The starting design is a largely helical minibinder of 94 residues, modelled against a bacterial polyketide cyclase/dehydrase/lipid transport protein.

Target sequence: MAIMIKHEVPVKAPAEVVWGVIADMPRYGEWNPFVVACESSLVVSAPIRMKVRVMPFMAQPQTETVLEHIAGESLSYGIAMPFGMLSSNRRHLVVPKEDGTSCYYSTFELNGWFSPVVKLFVGRQLQRGFSEMSAAIGRRALTLSTS

Starting design: MKKAKSSKVKEMLRFMKNFMKMFRYFDDDDDDNEDVKEEIMDLFSKLVSFAEKGDIEEILKRLKQFKKNEKEIFEDNDDDFDDDFDDFLEFYFD

Co-folded model of the target and the binder:
């Protein structure tokens, strides 16, 4: 596994509010510094169409496939290129805590023989983007829960 | 069939081409890896040209040379890369 990026964000908001931020894709452009547009039916095997700000001055279209969707709990998607070239899995997981707050987990895995090239060209930008998006999910959820 | 293998090779190279397009208008002279990035960009441009001509043998030669140089270019602590690349070569060219 060539790239693994993990984030754990405690959120002082109920899990359903955190999940609502993740699932409300038409509103990504309001708060999401990394995925600035997003559209998907969230049906497993369906496309998820995104505009991703990997580089600071532009967002690039990126289409992936929904791999898992458990409403209220988890969402994952990724790509799989032929010949083991490149495969990815981005996963969002929301876990409620006993005190009524929650924890948001973000993981990104990238594997395949092309992954060192991806790491060389955009590895730092990916780390920054996933970090910023994870923090923004927490902040958006907190804002919505206190309104 | 050879058509199925050629179609998958074309899909792979199209992805490489689109990935490299992201950097055509980006100039970062402060990047320590600029020479390596330019070398990789040049390689992928040639691979796309060979694929458009249907020159699969030349594509194989250049990918084998890239793999040979890869240990010198990247930190050699990614065993998954070597295994996956060897499997690709065996599947496609054996």
């Amino acid at each position: 596994m060539a790239i693994m990026i993990k984030h754990e964000v405690p959120v002082k908001a109920p899990a359903e509010v955190v999940w609502g931020v993740i699932a409300d894709m038409p509103r990504y452009g309001e708060w999401n510094p990394f995925v600035v547009a997003c559209e998907s039916s969230l049906v497993v095997s369906a496309p998820i169409r995104m505009k991703v700000r990997v580089m600071p001055f532009m967002a690039q279209p990126q289409t992936e496939t929904v791999l898992e969707h458990i409403a209220g709990e988890s969402l994952s998607y990724g790509i799989a290129m032929p010949f083991g070239m490149l495969s990815s899995n981005r996963r969002h997981l929301v876990v409620p805590k006993e005190d009524g707050t929650s924890c948001y987990y973000s993981t990104f895995e990238l594997n395949g023989w092309f992954s060192p090239v991806v790491k060389l060209f955009v590895g730092r930008q990916l780390q920054r983007g996933f970090s910023e998006m994870s923090a923004a999910i927490g902040r958006r959820a907190l804002t919505l829960s206190t309104s | 069939m050879k058509k199925a293998k050629s179609s998958k090779v074309k899909e792979m190279l199209r992805f490489m081409k689109n990935f490299m397009k992201m950097f055509r208008y980006f100039d970062d002279d402060d990047d320590d890896n600029e020479d390596v990035k330019e070398e990789i960009m040049d390689l992928f441009s040639k691979l796309v040209s060979f694929a458009e001509k249907g020159d699969i043998e030349e594509i194989l030669k250049r990918l084998k040379q890239f793999k040979k140089n890869e240990k010198e270019i990247f930190e050699d602590n990614d065993d998954d890369f070597d295994d996956d690349f060897d499997d690709f070569l065996e599947f496609y060219f054996d």

The binder's first helix lays a row of side chains, including M12, F15, M16, F19 and F23, across a hydrophobic surface of the target. That surface is formed largely by the target's loop from M81 to L86, its exposed W113, and a helix bearing F114, V117, V118 and F121. The binder's second helix also rests on this target helix, while its fourth covers the target's W113 and F83.

Every structure and every effect on binding described here is predicted by computation, not measured. Each mutant is made from, and compared with, the best design so far, called the incumbent.

## Mutant 1: F26L

With F26L, predicted binding is essentially unchanged. In the loop after the binder's first helix, F26 lies against the target's M55 and F57. Leucine keeps M55 and reaches F121 instead of F57. The pose shifts, bringing binder Y25 onto target M55 and M58, while the fourth helix gives up some contact with target W113 and F83. Gains and losses appear to cancel, and the starting design remains the incumbent.

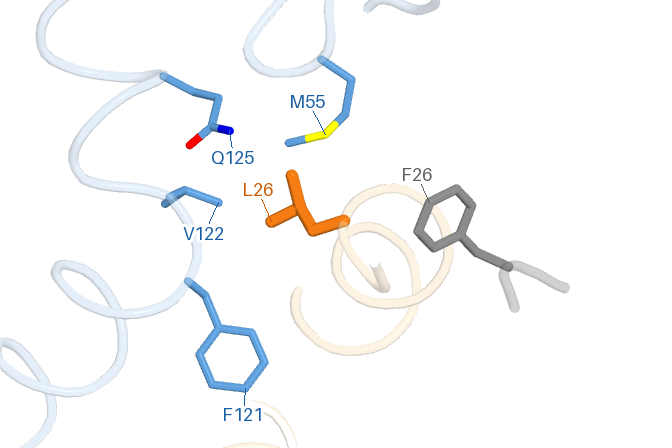
F26L near target M55, F121, V122 and Q125, with the old binder laid onto the new pose, the old side chain gray, the new one orange and target residues blue. Dashes in these pictures mark polar contacts in a single prediction; the text follows the consensus of the predictions, so the two can differ.

## Mutant 2: F23L

The F23L mutant ranks about level with the incumbent. F23, late in the binder's first helix, spans the target's M55, F121 and V122, whereas the shorter leucine touches only F121. Nearby, binder M22 loses target M55 and binder F26 loses target F57, but binder Y25 picks up target M58. The aromatic ring seems dispensable, though leucine offers no advantage and is not retained.

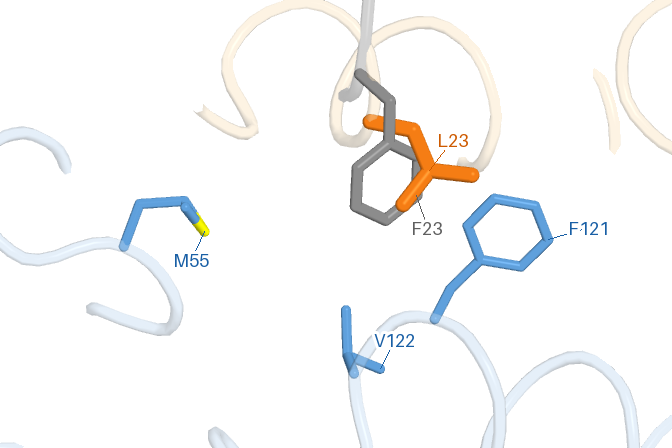
F23L beside target M55, F121 and V122.

## Mutant 3: F23M

F23M is predicted to improve binding. Methionine gives up the phenylalanine's contact with target M55 but holds both F121 and V122. Elsewhere, binder F66 gains target V117, while binder M22 and D84 lose target M55 and W113, respectively. A flexible, unbranched chain may fit the target helix more comfortably than a rigid ring, while reaching farther than leucine. This mutant becomes the incumbent.

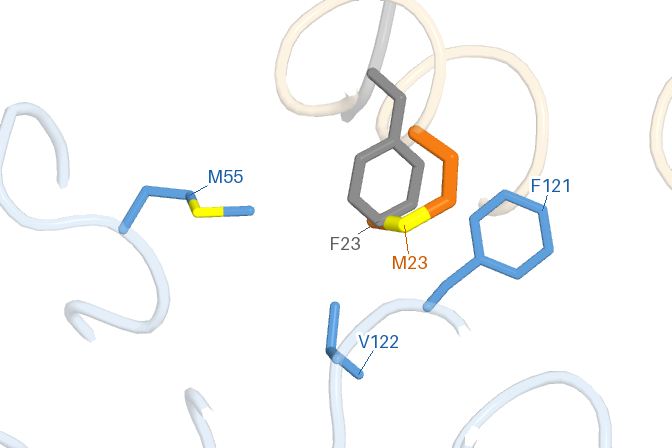
F23M beside target M55, F121 and V122.

## Mutant 4: F44M

F44M leaves predicted binding much as it was. From the binder's second helix, F44 meets the target's F114 and V117; methionine keeps only F114. Binder F19 now touches V117, and binder Y25 reaches target M58, which may make up the difference. Another nonpolar side chain is thus tolerated here, but the incumbent stands with F44.

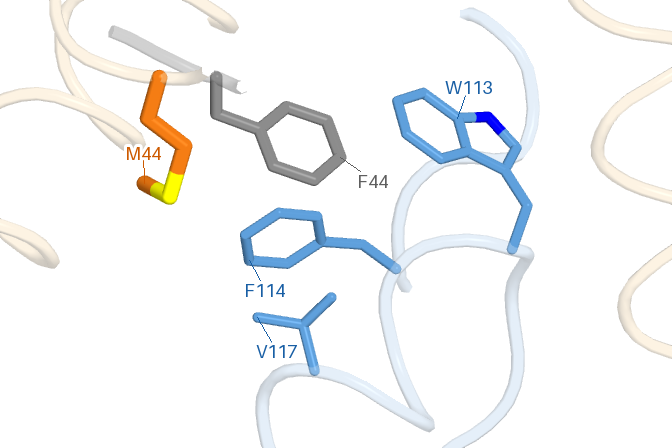
F44M near target W113, F114 and V117.

## Mutant 5: E11I, F19H, F66L

The combination of E11I, F19H and F66L is far inferior by the score, and the binder can no longer be placed with confidence. In the incumbent, first-helix E11 rests on the target's M81 and P82, F19 nestles among its F114, V118 and F121, and third-helix F66 touches its V117. Putting a polar histidine into the hydrophobic centre is a plausible cause, although the three effects cannot be separated. None of the mutations is kept.

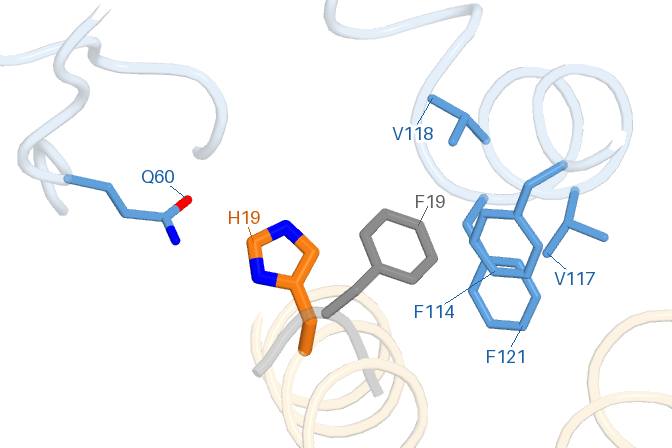
F19H among target Q60, F114, V117, V118 and F121.

## Mutant 6: M20F, F81W, D84Q

Together, M20F, F81W and D84Q give improved predicted binding. In the binder's first helix, M20 only grazes the target's F114 and V117, whereas phenylalanine sits against both and adds F121. In the fourth helix, W81 preserves the contact of F81 with target W113, reaches P116, and forms a hydrogen bond to the W113 backbone. Tryptophan has a ring NH to donate, which phenylalanine lacks. Q84 touches target G112, where the aspartate had no lasting contact.

Binder F74 also replaces F66 against target V117. Fuller packing and the new hydrogen bond could both contribute, so the credit belongs to the set, which passes into the new incumbent.

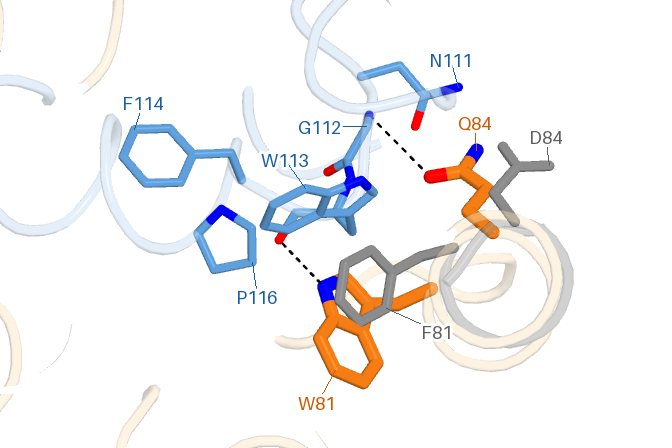
F81W and D84Q near target N111, G112, W113, F114 and P116.

## Mutant 7: F15M, D32E, K37A

The mutant carrying F15M, D32E and K37A ranks far lower, with no reliable binding mode. F15, in the binder's first helix, had bridged the target's M81, M85, L86 and F114. Second-helix K37 had lain along the target's L120 and F121, while loop residue D32 made no consistent contact. Losing the broad ring, the lysine's long hydrocarbon stem, or both could undermine the interface. The incumbent is unchanged.

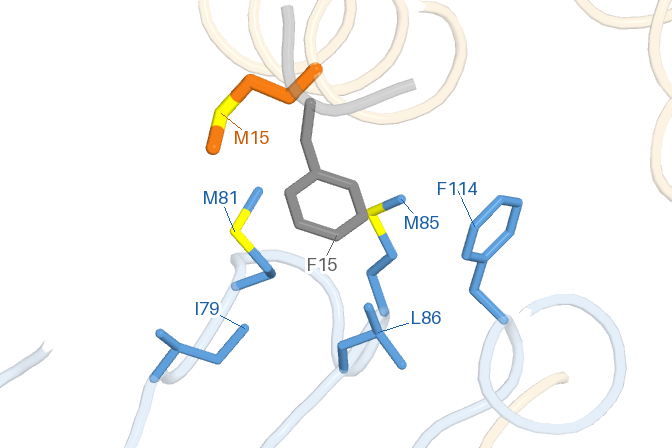
F15M near target I79, M81, M85, L86 and F114, with the mutant laid onto the incumbent's pose.

## Mutant 8: F19L

F19L alone is predicted to impair binding severely. Where the binder's phenylalanine engages target F114, V118 and F121, leucine makes no persistent contact. The effect extends along the first helix, as binder K8 leaves target P82 and F83, and binder V9 also leaves F83. Hydrophobicity alone appears insufficient: the size and flat face of the ring probably help seat the whole helix. F19 stays.

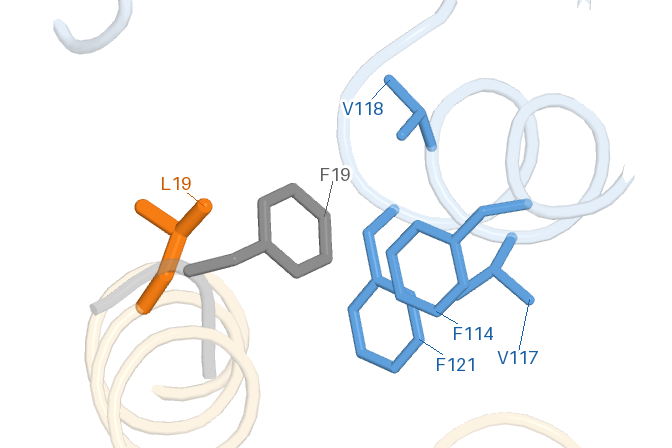
F19L beside target F114, V117, V118 and F121.

## Mutant 9: M16Q, F26V, F91M

With M16Q, F26V and F91M, the design is superior by the score. Q16, in the binder's first helix, retains the methionine's contacts with target M85 and F114 but not W113. V26 keeps target M55 and releases M58, which F26 touches in the incumbent. In the fourth helix, M91 takes over from phenylalanine against target F83.

Elsewhere, binder M22 regains target M55 and binder N77 forms a hydrogen bond to target K119, while binder M12 and I40 lose target W113 and V117, respectively. Smaller or more polar side chains may let the surfaces settle differently, but no single cause is isolated. All three mutations are carried forward.

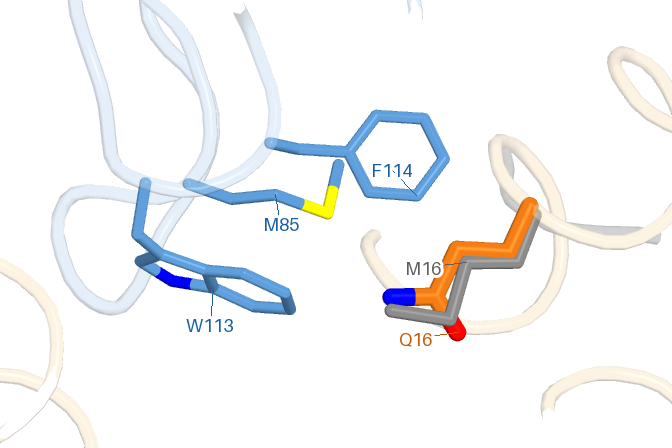
M16Q beside target M85, W113 and F114.

## Mutant 10: N77D

N77D sharply reduces predicted binding and leaves the pose uncertain. N77, in the loop before the binder's fourth helix, lies against target K119 and hydrogen-bonds to it. Aspartate might be expected to pair well with lysine, so the contacts do not explain the result. One possibility is that another negative charge disturbs an already acidic binder loop. The asparagine is retained.

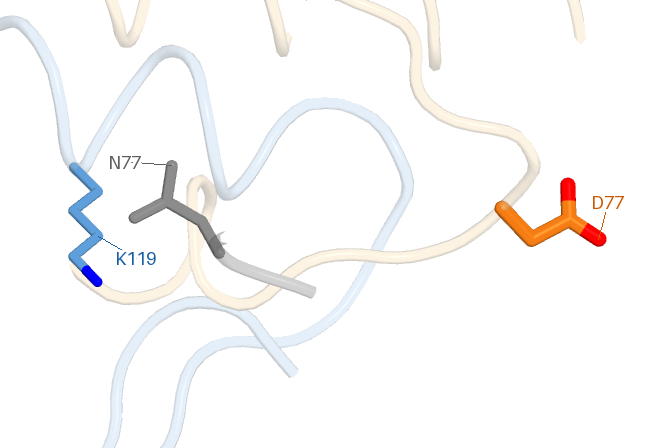
N77D near target K119, with the mutant laid onto the incumbent's pose.

## Mutant 11: F85W

The F85W mutant ranks lower than the incumbent. Both rings, at this position in the binder's fourth helix, contact target W113. Binder M12 even regains W113, and binder Q84 regains target G112. These contacts give no reason for the decline, though the larger ring may strain the local packing. F85 is kept.

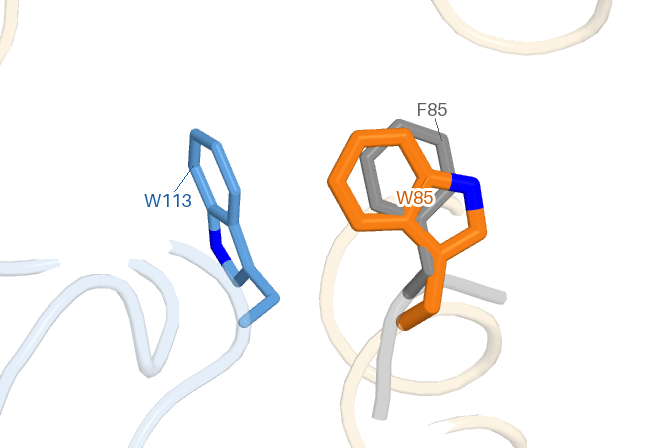
F85W beside target W113.

## Mutant 12: K5R, F15M, K37R

Combining K5R, F15M and K37R greatly reduces predicted binding, and no dependable pose emerges. In the incumbent, first-helix K5 touches the target's F83, F15 covers its M81, M85, L86 and F114, and K37 lies on its L120 and F121. Both arginines preserve charge and a long side chain, which directs suspicion toward F15M, shared with mutant 7. Both mutants also alter K37, however, so the case is unproven. The incumbent stands.

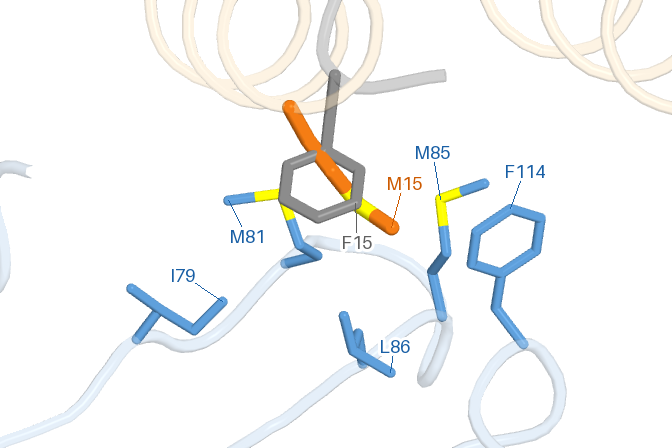
F15M near target I79, M81, M85, L86 and F114.

## Mutant 13: F44Y

F44Y is far inferior by the score. The binder's F44 now sits against target W113 and F114, and adding a single hydroxyl leaves no trustworthy model of the complex. Since methionine was tolerated here in an earlier design, the likely difficulty is crowding, or burial of a polar group without a partner. The mutation is discarded.

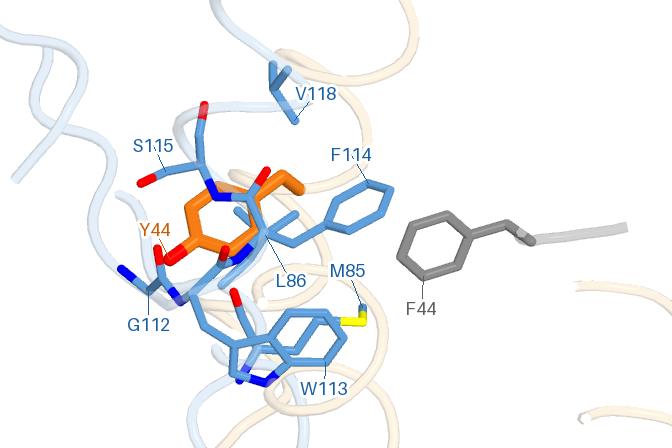
F44Y near target M85, L86, G112, W113, F114, S115 and V118, with the mutant laid onto the incumbent's pose.

## Mutant 14: F20W

With F20W, predicted binding is improved. The binder's tryptophan meets the same target residues as phenylalanine, F114, V117 and F121, and its broader ring probably covers them more fully. Binder I40 also returns to target V117. The hydrogen bond from binder N77 to target K119 disappears, which suggests that it is not essential. This mutant becomes the incumbent.

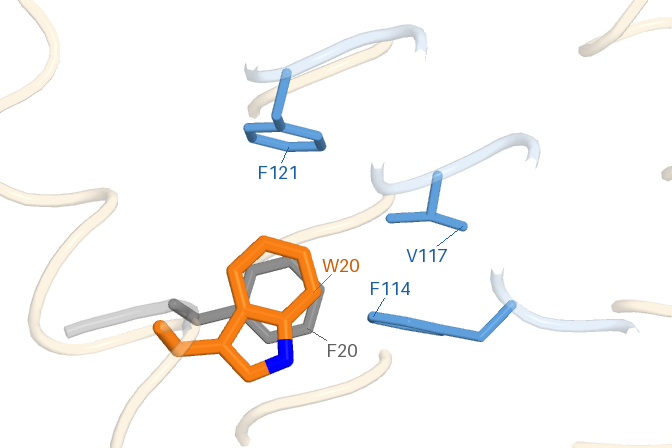
F20W against target F114, V117 and F121.

## Mutant 15: K8L, M22Y, W81K

The mutant with K8L, M22Y and W81K ranks much lower and has no well-defined placement. In the binder's first helix, K8 had touched target P82 and F83, and M22 had touched target Q60. W81 had supplied both ring packing and a backbone hydrogen bond at target W113. A flexible, charged lysine is probably a poor substitute for that ring, but the other mutations may share responsibility. None is adopted.

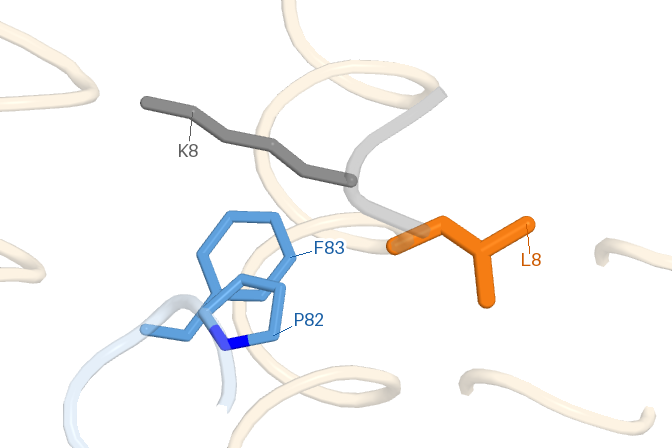
K8L near target P82 and F83, with the mutant laid onto the incumbent's pose.

## What the target asks of a binder

The best design overall is mutant 14, which ranks far above the start and has a confidently predicted interface. It carries M16Q, M20W, F23M, F26V, F81W, D84Q and F91M.

Final design: MKKAKSSKVKEMLRFQKNFWKMMRYVDDDDDDNEDVKEEIMDLFSKLVSFAEKGDIEEILKRLKQFKKNEKEIFEDNDDDWDDQFDDFLEMYFD

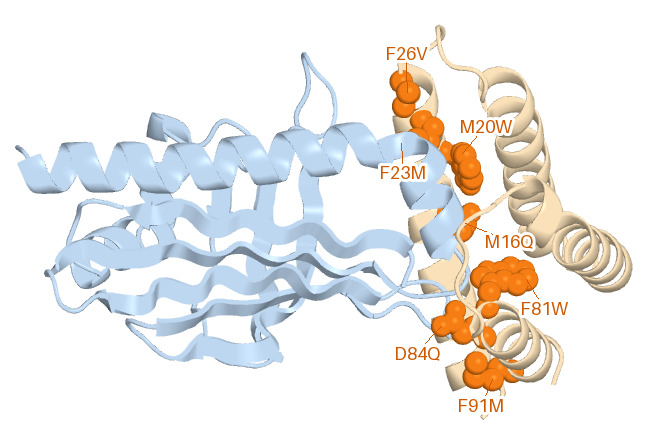
The whole final complex, with the target pale blue, the binder pale orange and side chains that differ from the start shown as orange spheres.

The predictions favor an aromatic centre on the binder's first helix: phenylalanine at 19 against target F114 and V118, tryptophan at 20 across target F114, V117 and F121, and, less certainly, phenylalanine at 15 against target M81, M85 and L86. Beside these, flexible methionine is preferred at 23. Around target W113, they favor nonpolar packing from binder position 44, phenylalanine at 85 and, as part of a joint change, a tryptophan at 81 that can hydrogen-bond to the backbone.

Binder positions 16, 26 and 91 accept smaller or more polar side chains. Polar contacts lie at the rim, where the final model has a salt bridge from binder D28 to target R124 and a hydrogen bond from binder D78 to the backbone of target M1. The predictions argue against shrinking the binder's F19, adding a hydroxyl at 44, placing aspartate at 77 or enlarging F85. Extra bulk is favored selectively, above all where position 20 faces the target's hydrophobic helix.